The target is an ArsR family transcriptional regulator from Alphaproteobacteria.

Target sequence: MEIKELEQQAGRASALLKAMSNQSRLMILCQLHNGERSVGELEKIIGLSQSALSQHLARLRRDQLVKTRREAQTIYYSLNGEEAVRIIKTLYDLYCCDSRGSIVA

Starting minibinder sequence: QYAGPPAAVRDAKRRAARGYRRYKRLARKEPLSDPAMLARVDAQAAMMEAISALGIPEADDDAESDRQLNDYGERFARRFPNQ

The predicted pose of the binder on its target:
């Protein structure tokens, strides 16, 4: 196992975790866990101002954690990449469900 | 010596100006509509590309970053008024 390859993989993982390490961005990503949502839906659920939501979405899109799909005058956001999907699912299972499969809240 | 890609920076600035004007137009008619929000997100993404190409450090404070991006959006819109 080459140290150079290990460093590259750690760098990729670190960049992913840094992009997720904002509470608002993490909440947005968790809301996309079950599928795509429009900007309007995200605004209602997350409760951020329009300015803060658009900024977080632009950062997530730049960092390739989300992707967009346009349909007429609506845009939908969804998770982009297997790593983001698996990490968000793991966090959801750890913090939002107990070990017996029941939703804690 | 000048070694940047000035065309790429200018193109990102132009996209940001178009997006910002589109956002302002749509928001005047129907604030908080999906088309207005999409235009704002697109303009901010183009701004981030231009800022990155200029070597300006990213602000980690979300409020400061948003204020900077809005300021650049208005500047670029004035520079490219009738694209």
């Amino acid at each position: 196992m080459e140290i150079k390859e290990l460093e590259q993989q750690a760098g990729r993982a670190s960049a992913l975790l840094k992009a997720m390490s904002n509470q608002s961005r993490l909440m947005i990503l968790c809301q996309l866990h079950n599928g795509e949502r429009s900007v309007g839906e995200l605004e209602k659920i997350i409760g951020l101002s329009q300015s803060a939501l658009s900024q977080h979405l632009a950062r997530l899109r730049r960092d390739q954690l989300v992707k967009t799909r346009r349909e007429a005058q609506t845009i939908y956001y969804s998770l982009n990449g297997e790593e983001a999907v698996r990490i968000i699912k793991t966090l959801y299972d750890l913090y939002c469900c107990d070990s017996r499969g029941s939703i804690v809240a | 010596q000048y070694a940047g890609p000035p065309a790429a920076v200018r193109d990102a600035k132009r996209r940001a100006a178009r997006g910002y004007r589109r956002y302002k137009r749509l928001a005047r008619k129907e604030p908080l509509s999906d088309p207005a929000m999409l235009a704002r997100v697109d303009a901010q993404a183009a701004m981030m590309e231009a800022i990155s190409a200029l070597g300006i450090p990213e602000a980690d404070d979300d409020a400061e970053s948003d204020r900077q991006l809005n300021d650049y959006g208005e500047r670029f819109a004035r520079r490219f008024p009738n694209q």

Every structure and binding outcome here comes from prediction, and nothing has been measured.

Introduced into the starting design, our initial parent, arginine 40 to tyrosine and aspartate 61 to tryptophan produce a predicted loss in binding. Arg40, on binder helix 2, hydrogen bonds to target Ser51 and Ser54, while the loop residue Asp61 has no stable partner. The variant cannot be placed reliably on the target, so its contacts are unknown, but a rigid ring may fit those serines poorly.

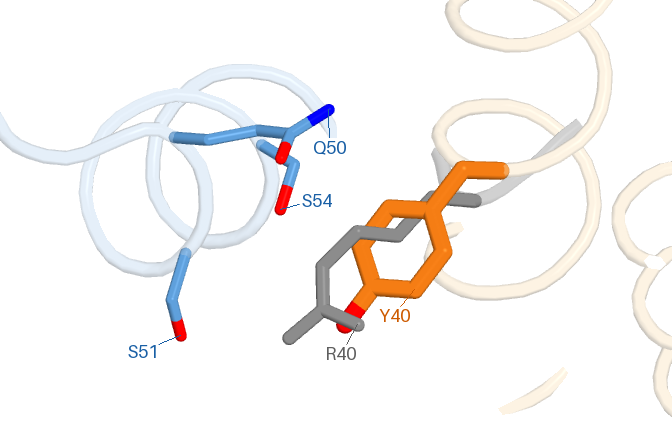
Arginine 40 to tyrosine is overlaid on the parent's pose, with the old side chain gray, the new one orange, and target Gln50, Ser51 and Ser54 blue. Throughout, dashed lines are the polar contacts of just the one model drawn; the text counts only contacts that most of the models share.

With proline 35 to tyrosine and aspartate 42 to tryptophan, the binder's modelled hold loosens. In the parent's helix 2, Pro35 rests against target Gln73 and Asp42 forms a salt bridge with target Arg61. No dependable pose emerges, though tryptophan clearly cannot supply the negative charge for that bridge.

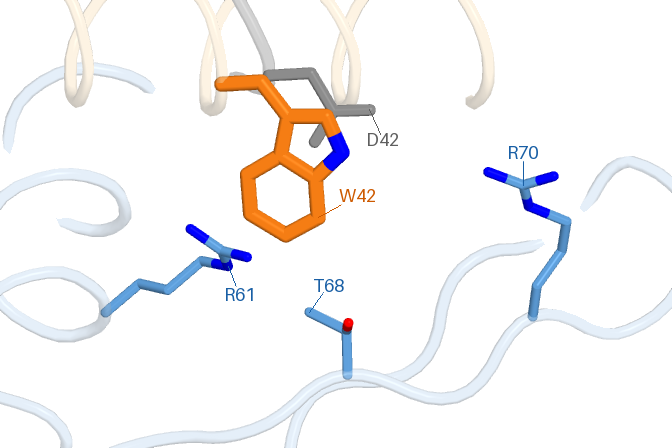
Aspartate 42 to tryptophan is shown with target Arg61, Thr68 and Arg70.

Changing valine 41 to arginine and aspartate 42 to leucine weakens predicted binding. Binder Val41 normally nestles against target Ser54, Leu57 and Ala58. The new arrangement is uncertain, but the pair plausibly crowds that patch and adds positive charge near target Arg61 while removing its acidic partner.

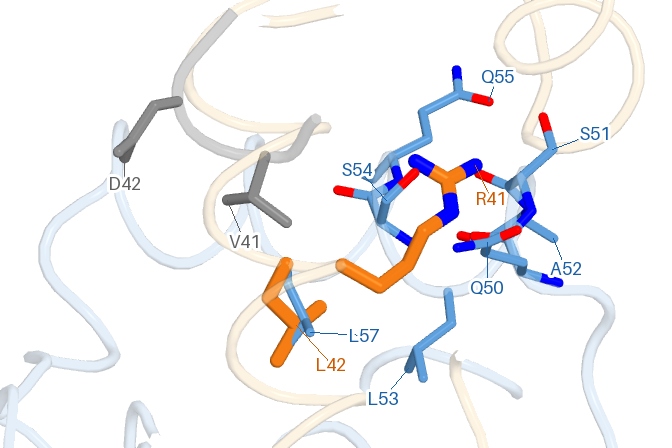
Valine 41 to arginine and aspartate 42 to leucine are overlaid on the parent's pose near target Ser54, Gln55 and Leu57.

Once leucine 38 to aspartate and arginine 40 to serine are made, the binder is expected to grip more loosely than the parent. Leu38, on helix 2, makes a hydrophobic contact with target Ile75. The variant has no well-defined placement; a carboxylate probably suits isoleucine poorly, and serine may be too short to replace Arg40.

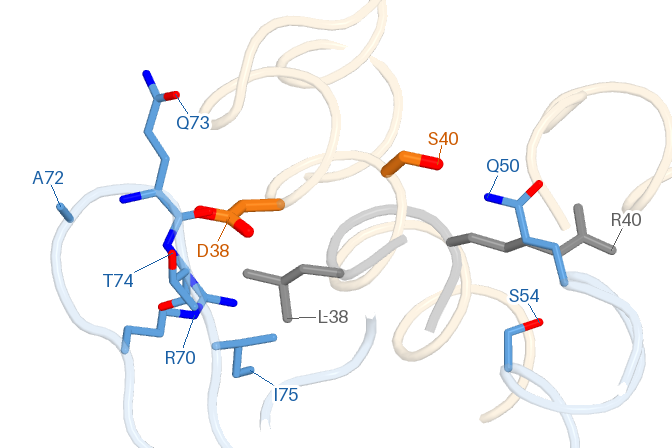
Leucine 38 to aspartate and arginine 40 to serine appear on the parent's pose with target Gln50, Ser54 and Ile75.

In the same parent, leucine 32 to tyrosine and arginine 40 to methionine produce a computed loss in binding. The binder's loop residue Leu32 only grazes target Glu43 and Gln50. Methionine keeps much of arginine's length without its charged, polar tip, which may matter, but the unresolved complex leaves either substitution suspect.

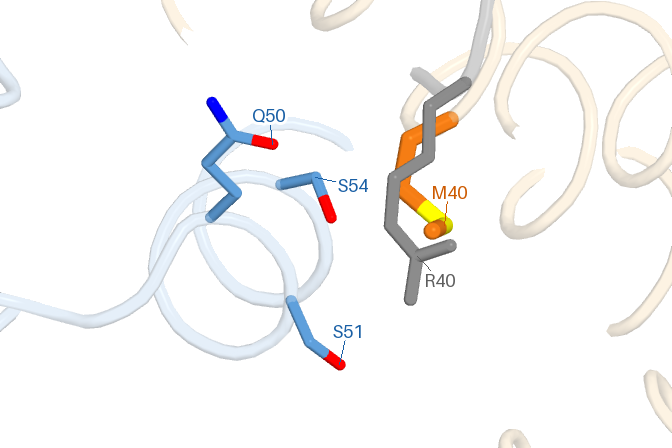
Arginine 40 to methionine is shown beside target Gln50, Ser51 and Ser54.

With leucine 26 to asparagine, leucine 38 to arginine and glutamine 44 to alanine, the predicted hold slackens. Leu26, on binder helix 1, makes no lasting target contact, whereas Gln44, on helix 2, hydrogen bonds to target Ser54 and the backbone of Gln55. The variant's pose is unclear, but alanine cannot make those side-chain bonds, and Arg38 would put a charge beside target Ile75.

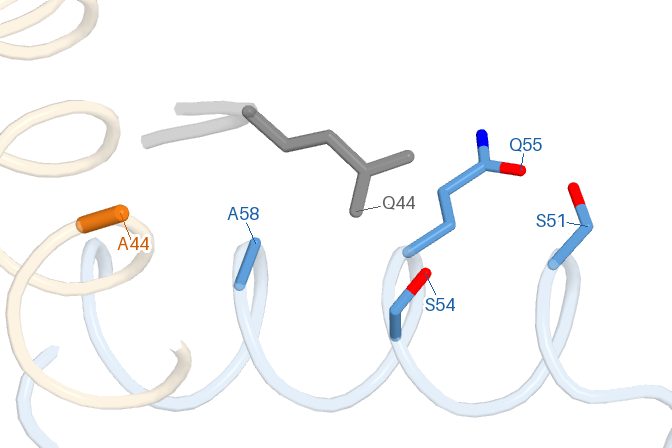
Glutamine 44 to alanine is laid onto the parent's pose near target Ser54, Gln55 and Ala58.

Combining arginine 40 to glutamine, glutamine 44 to leucine and methionine 48 to tryptophan weakens modelled binding. Met48, farther along helix 2, lies against target Ala58, Arg59 and Arg62. Tryptophan may be too bulky there, although two hydrogen-bonding residues change with it and there is no trustworthy pose to check.

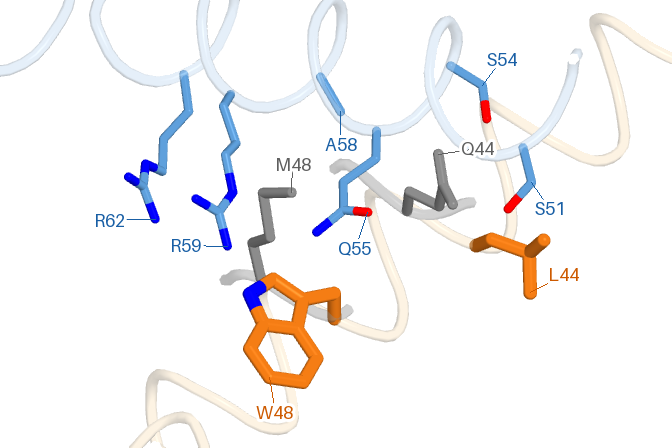
Glutamine 44 to leucine and methionine 48 to tryptophan are overlaid on the parent's pose with target Gln55, Ala58, Arg59 and Arg62.

After arginine 40 to leucine, alanine 59 to glutamate and aspartate 60 to proline, the expected grip is looser than the parent's. The backbone of binder Ala59 hydrogen bonds to target Arg59, while neighboring Asp60 has no regular partner. Proline might distort this loop, and leucine lacks Arg40's polar tip, but the variant's placement is too uncertain to tell which matters.

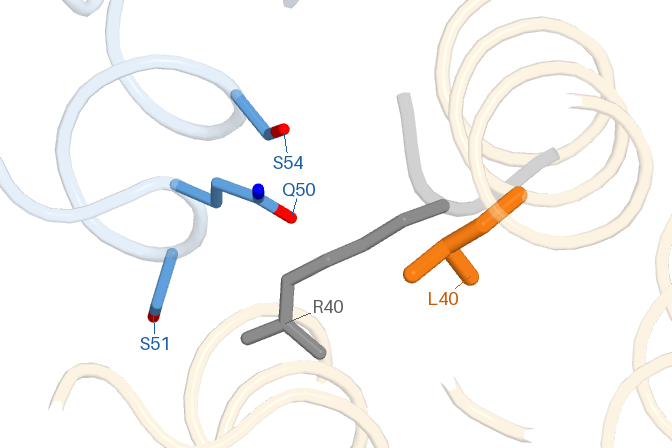
Arginine 40 to leucine is drawn with target Gln50, Ser51 and Ser54.

Introduced together, arginine 18 to alanine, glutamine 44 to leucine and alanine 63 to aspartate produce a predicted drop in binding. Neither Arg18 on binder helix 1 nor Ala63 on helix 3 consistently touches the target. Losing Gln44's polar group is the simplest explanation, though no reliable pose confirms it and effects on the binder's fold remain possible.

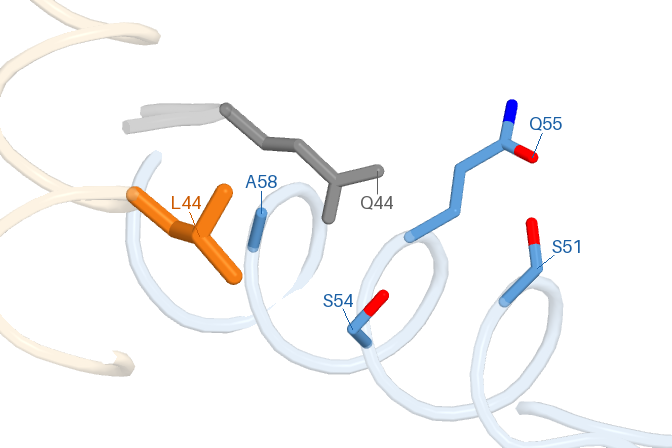
Glutamine 44 to leucine appears on the parent's pose beside target Ser54, Gln55 and Ala58.

With leucine 32 to histidine, aspartate 34 to leucine and aspartate 60 to glutamate, the computed hold loosens. Of these binder residues, only Asp34 has a substantial contact, against target Thr74. Aspartate often stabilizes the beginning of a helix, so leucine could unsettle helix 2, but with the new contacts unknown, the cause stays open.

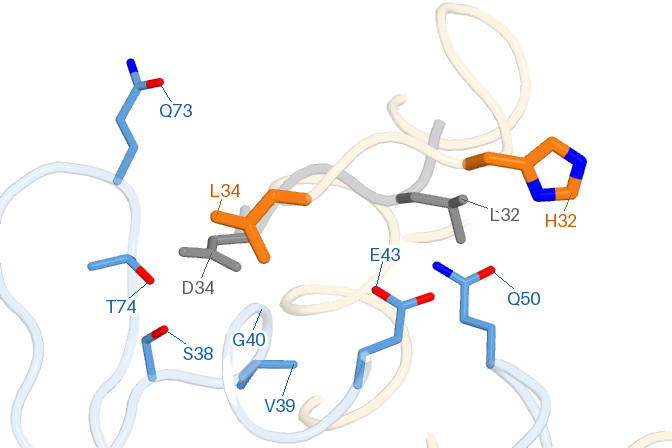
Aspartate 34 to leucine and leucine 32 to histidine are shown with target Glu43, Gln50 and Thr74.

Changing leucine 38 to arginine, arginine 40 to threonine and aspartate 66 to glycine weakens predicted binding. Asp66, on binder helix 3, hydrogen bonds to target Ser51; glycine removes that side chain and tends to destabilize helices. No clear pose results, and a charge facing target Ile75 or a shorter residue 40 could equally be responsible.

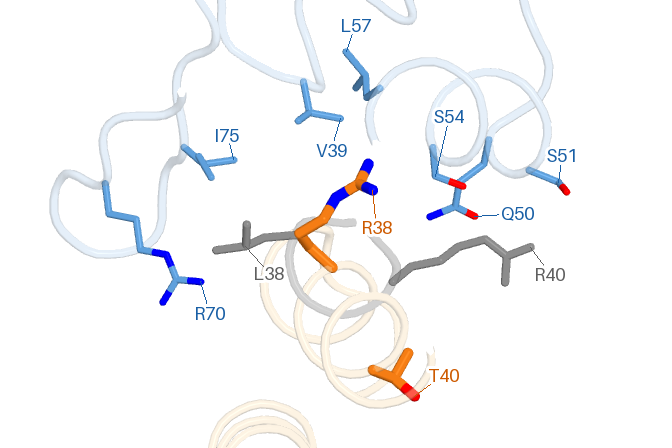
Arginine 40 to threonine and leucine 38 to arginine are laid onto the parent's pose near target Ser51, Ser54 and Ile75.

Once alanine 3 to arginine, methionine 48 to leucine and aspartate 66 to arginine are made, the binder is predicted to grip far more tightly. Binder residue 3, in a loop, has no stable target contact before or after. Leu48 meets the same target residues as methionine (Ala58, Arg59 and Arg62), perhaps benefiting from being less flexible. Arg66 trades the hydrogen bond to target Ser51 for packing against Gln55. No substitution can be credited alone, and all three go into the new parent.

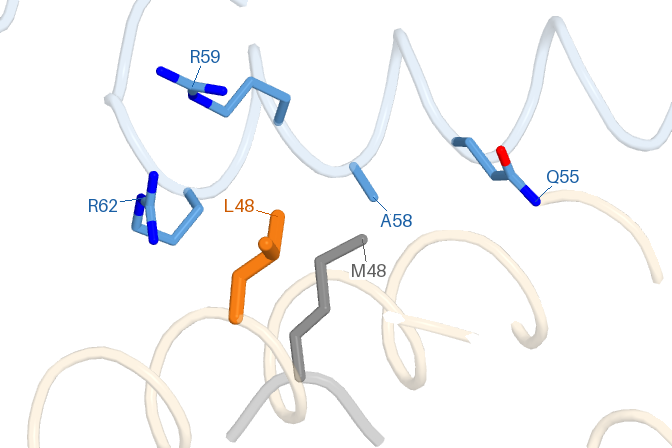
Methionine 48 to leucine is shown among target Gln55, Ala58, Arg59 and Arg62.

Introduced into this parent, aspartate 34 to glutamate, leucine 48 to methionine and arginine 66 to aspartate produce a large loss in modelled binding. The parent's Asp34 contacts target Thr74 and Ile75 and hydrogen bonds to the Ile75 backbone, a geometry that longer glutamate may miss. The other two substitutions restore starting residues, so the result fits a preference for Leu48 or Arg66 without proving it. The variant cannot be positioned with confidence, and the parent stays.

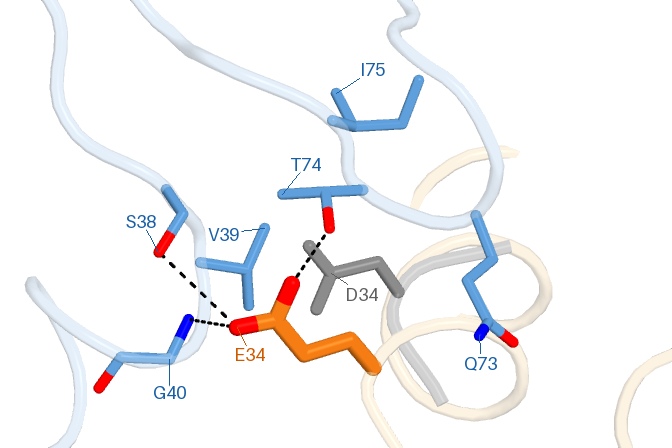
Aspartate 34 to glutamate is drawn with target Val39, Thr74 and Ile75.

With glutamine 44 to arginine and serine 52 to glutamate, the predicted hold tightens greatly. Arg44 gives up glutamine's bond to target Ser54, but hydrogen bonds to Gln55 and lies against Ala58, suggesting that a long side chain with a polar end suits this spot. Glu52, also on helix 2, just brushes target Arg62, where serine had no steady contact, and may add some charge attraction. Elsewhere, the binder's Leu32 backbone gains a hydrogen bond to target Gln50, Asp34 reaches target Val39, and Asp62 regains a salt bridge with target Arg25. Both substitutions carry forward.

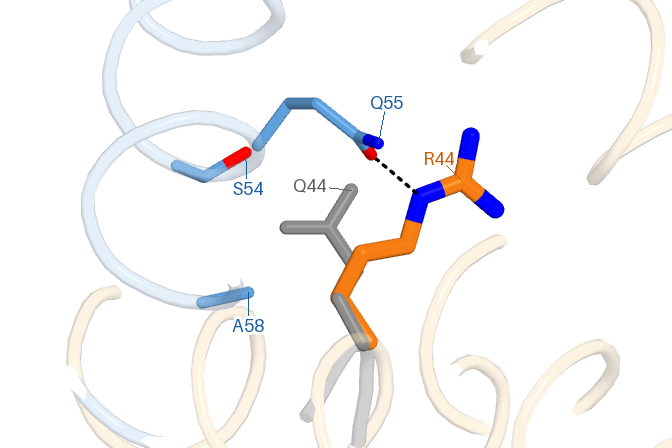
Glutamine 44 to arginine is shown beside target Ser54, Gln55 and Ala58.

Combining alanine 36 to glutamate, arginine 40 to lysine and arginine 79 to glutamate strengthens computed binding. Binder positions 36 (helix 2) and 79 (helix 3) lack persistent target contacts in either form. Lys40 still leans on target Ser54, but loses the hydrogen bond to it and the contact with Ser51. Binder Glu49 exchanges packing against target Arg62 for a salt bridge with Arg61, while Arg44 loses its bond to target Gln55 and Leu48 its contact with target Arg59. The new bridge, or extra negative charge facing a basic site, may outweigh those losses, though the contacts alone do not settle it. This variant becomes the parent.

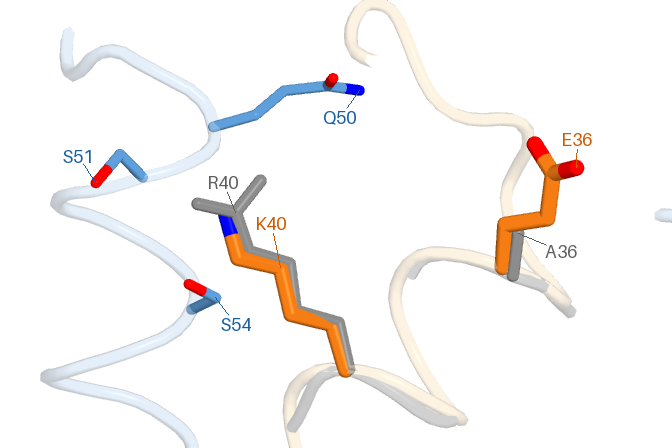
Arginine 40 to lysine and alanine 36 to glutamate appear with target Gln50, Ser51 and Ser54.

After valine 41 to glutamate, leucine 48 to serine and aspartate 62 to serine, the binder is expected to grip far more loosely. Glu41 hydrogen bonds to target Ser54 and touches Gln55 and Ala58, but loses valine's hydrophobic contact with Leu57. Ser48 no longer reaches target Ala58 or Arg62, and Ser62, on helix 3, forfeits the hydrogen bond to target Asn22 and the salt bridges with Arg25 and Arg59. The binder shifts, and its Met37, Lys40 and Arg44 leave target Leu53, Ser54 and Ala58, respectively, probably because several anchors are disturbed at once. None of these substitutions is kept.

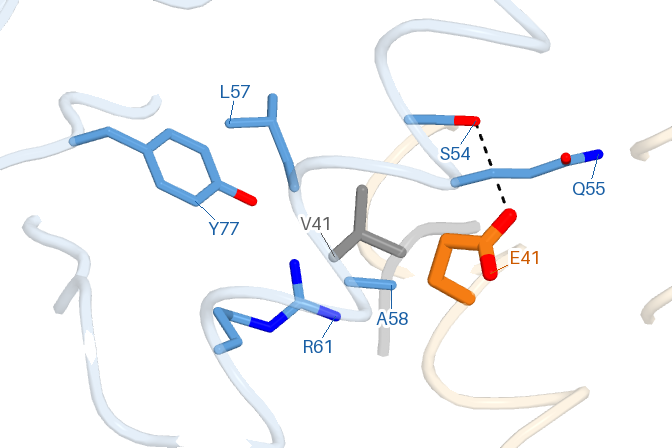
Valine 41 to glutamate is shown with target Ser54, Gln55, Leu57 and Ala58.

The best design overall therefore carries Arg3, Glu36, Lys40, Arg44, Leu48, Glu52, Arg66 and Glu79. It is predicted to bind far better than the start, with a confidently modelled interface.

Final sequence: QYRGPPAAVRDAKRRAARGYRRYKRLARKEPLSDPEMLAKVDARAAMLEAIEALGIPEADDDAESRRQLNDYGERFAREFPNQ

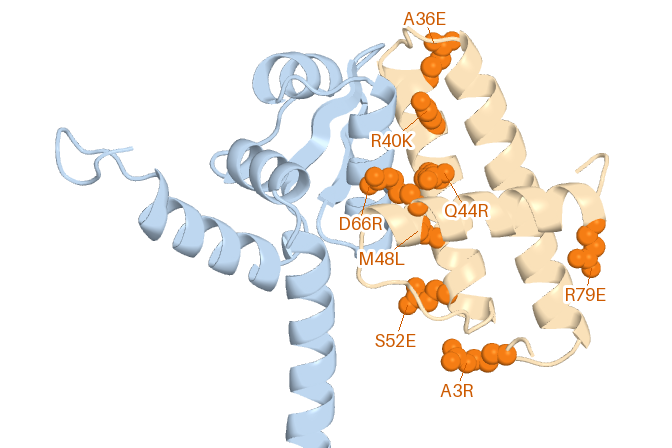
The whole final complex has the target in pale blue and the binder in pale orange, with side chains that differ from the start as orange spheres.

For this target, the predictions favor an interface carried by binder helix 2, with modestly sized hydrophobic side chains: Met37 against target Val39 and Leu53, Leu38 against Ile75, Val41 against Leu57, and Ala45 and Leu48 around Ala58. They favor acids facing the target's arginines, with binder Asp42 and Glu49 at target Arg61, Glu58 at Arg59 and Arg62, and Asp62 at Arg25 and Arg59. The preferred designs also keep Asp34 by the target's Ile75 backbone and place long, basic side chains at binder positions 40, 44 and 66, along target Ser54 and Gln55.

Since every variant combines substitutions, these preferences are inferences. Within that limit, the predictions argue against charges at binder positions 38 and 41, uncharged replacements at 40, alanine or leucine at 44, very bulky or small polar residues at 48, and giving up the aspartates at 34, 42 and 62.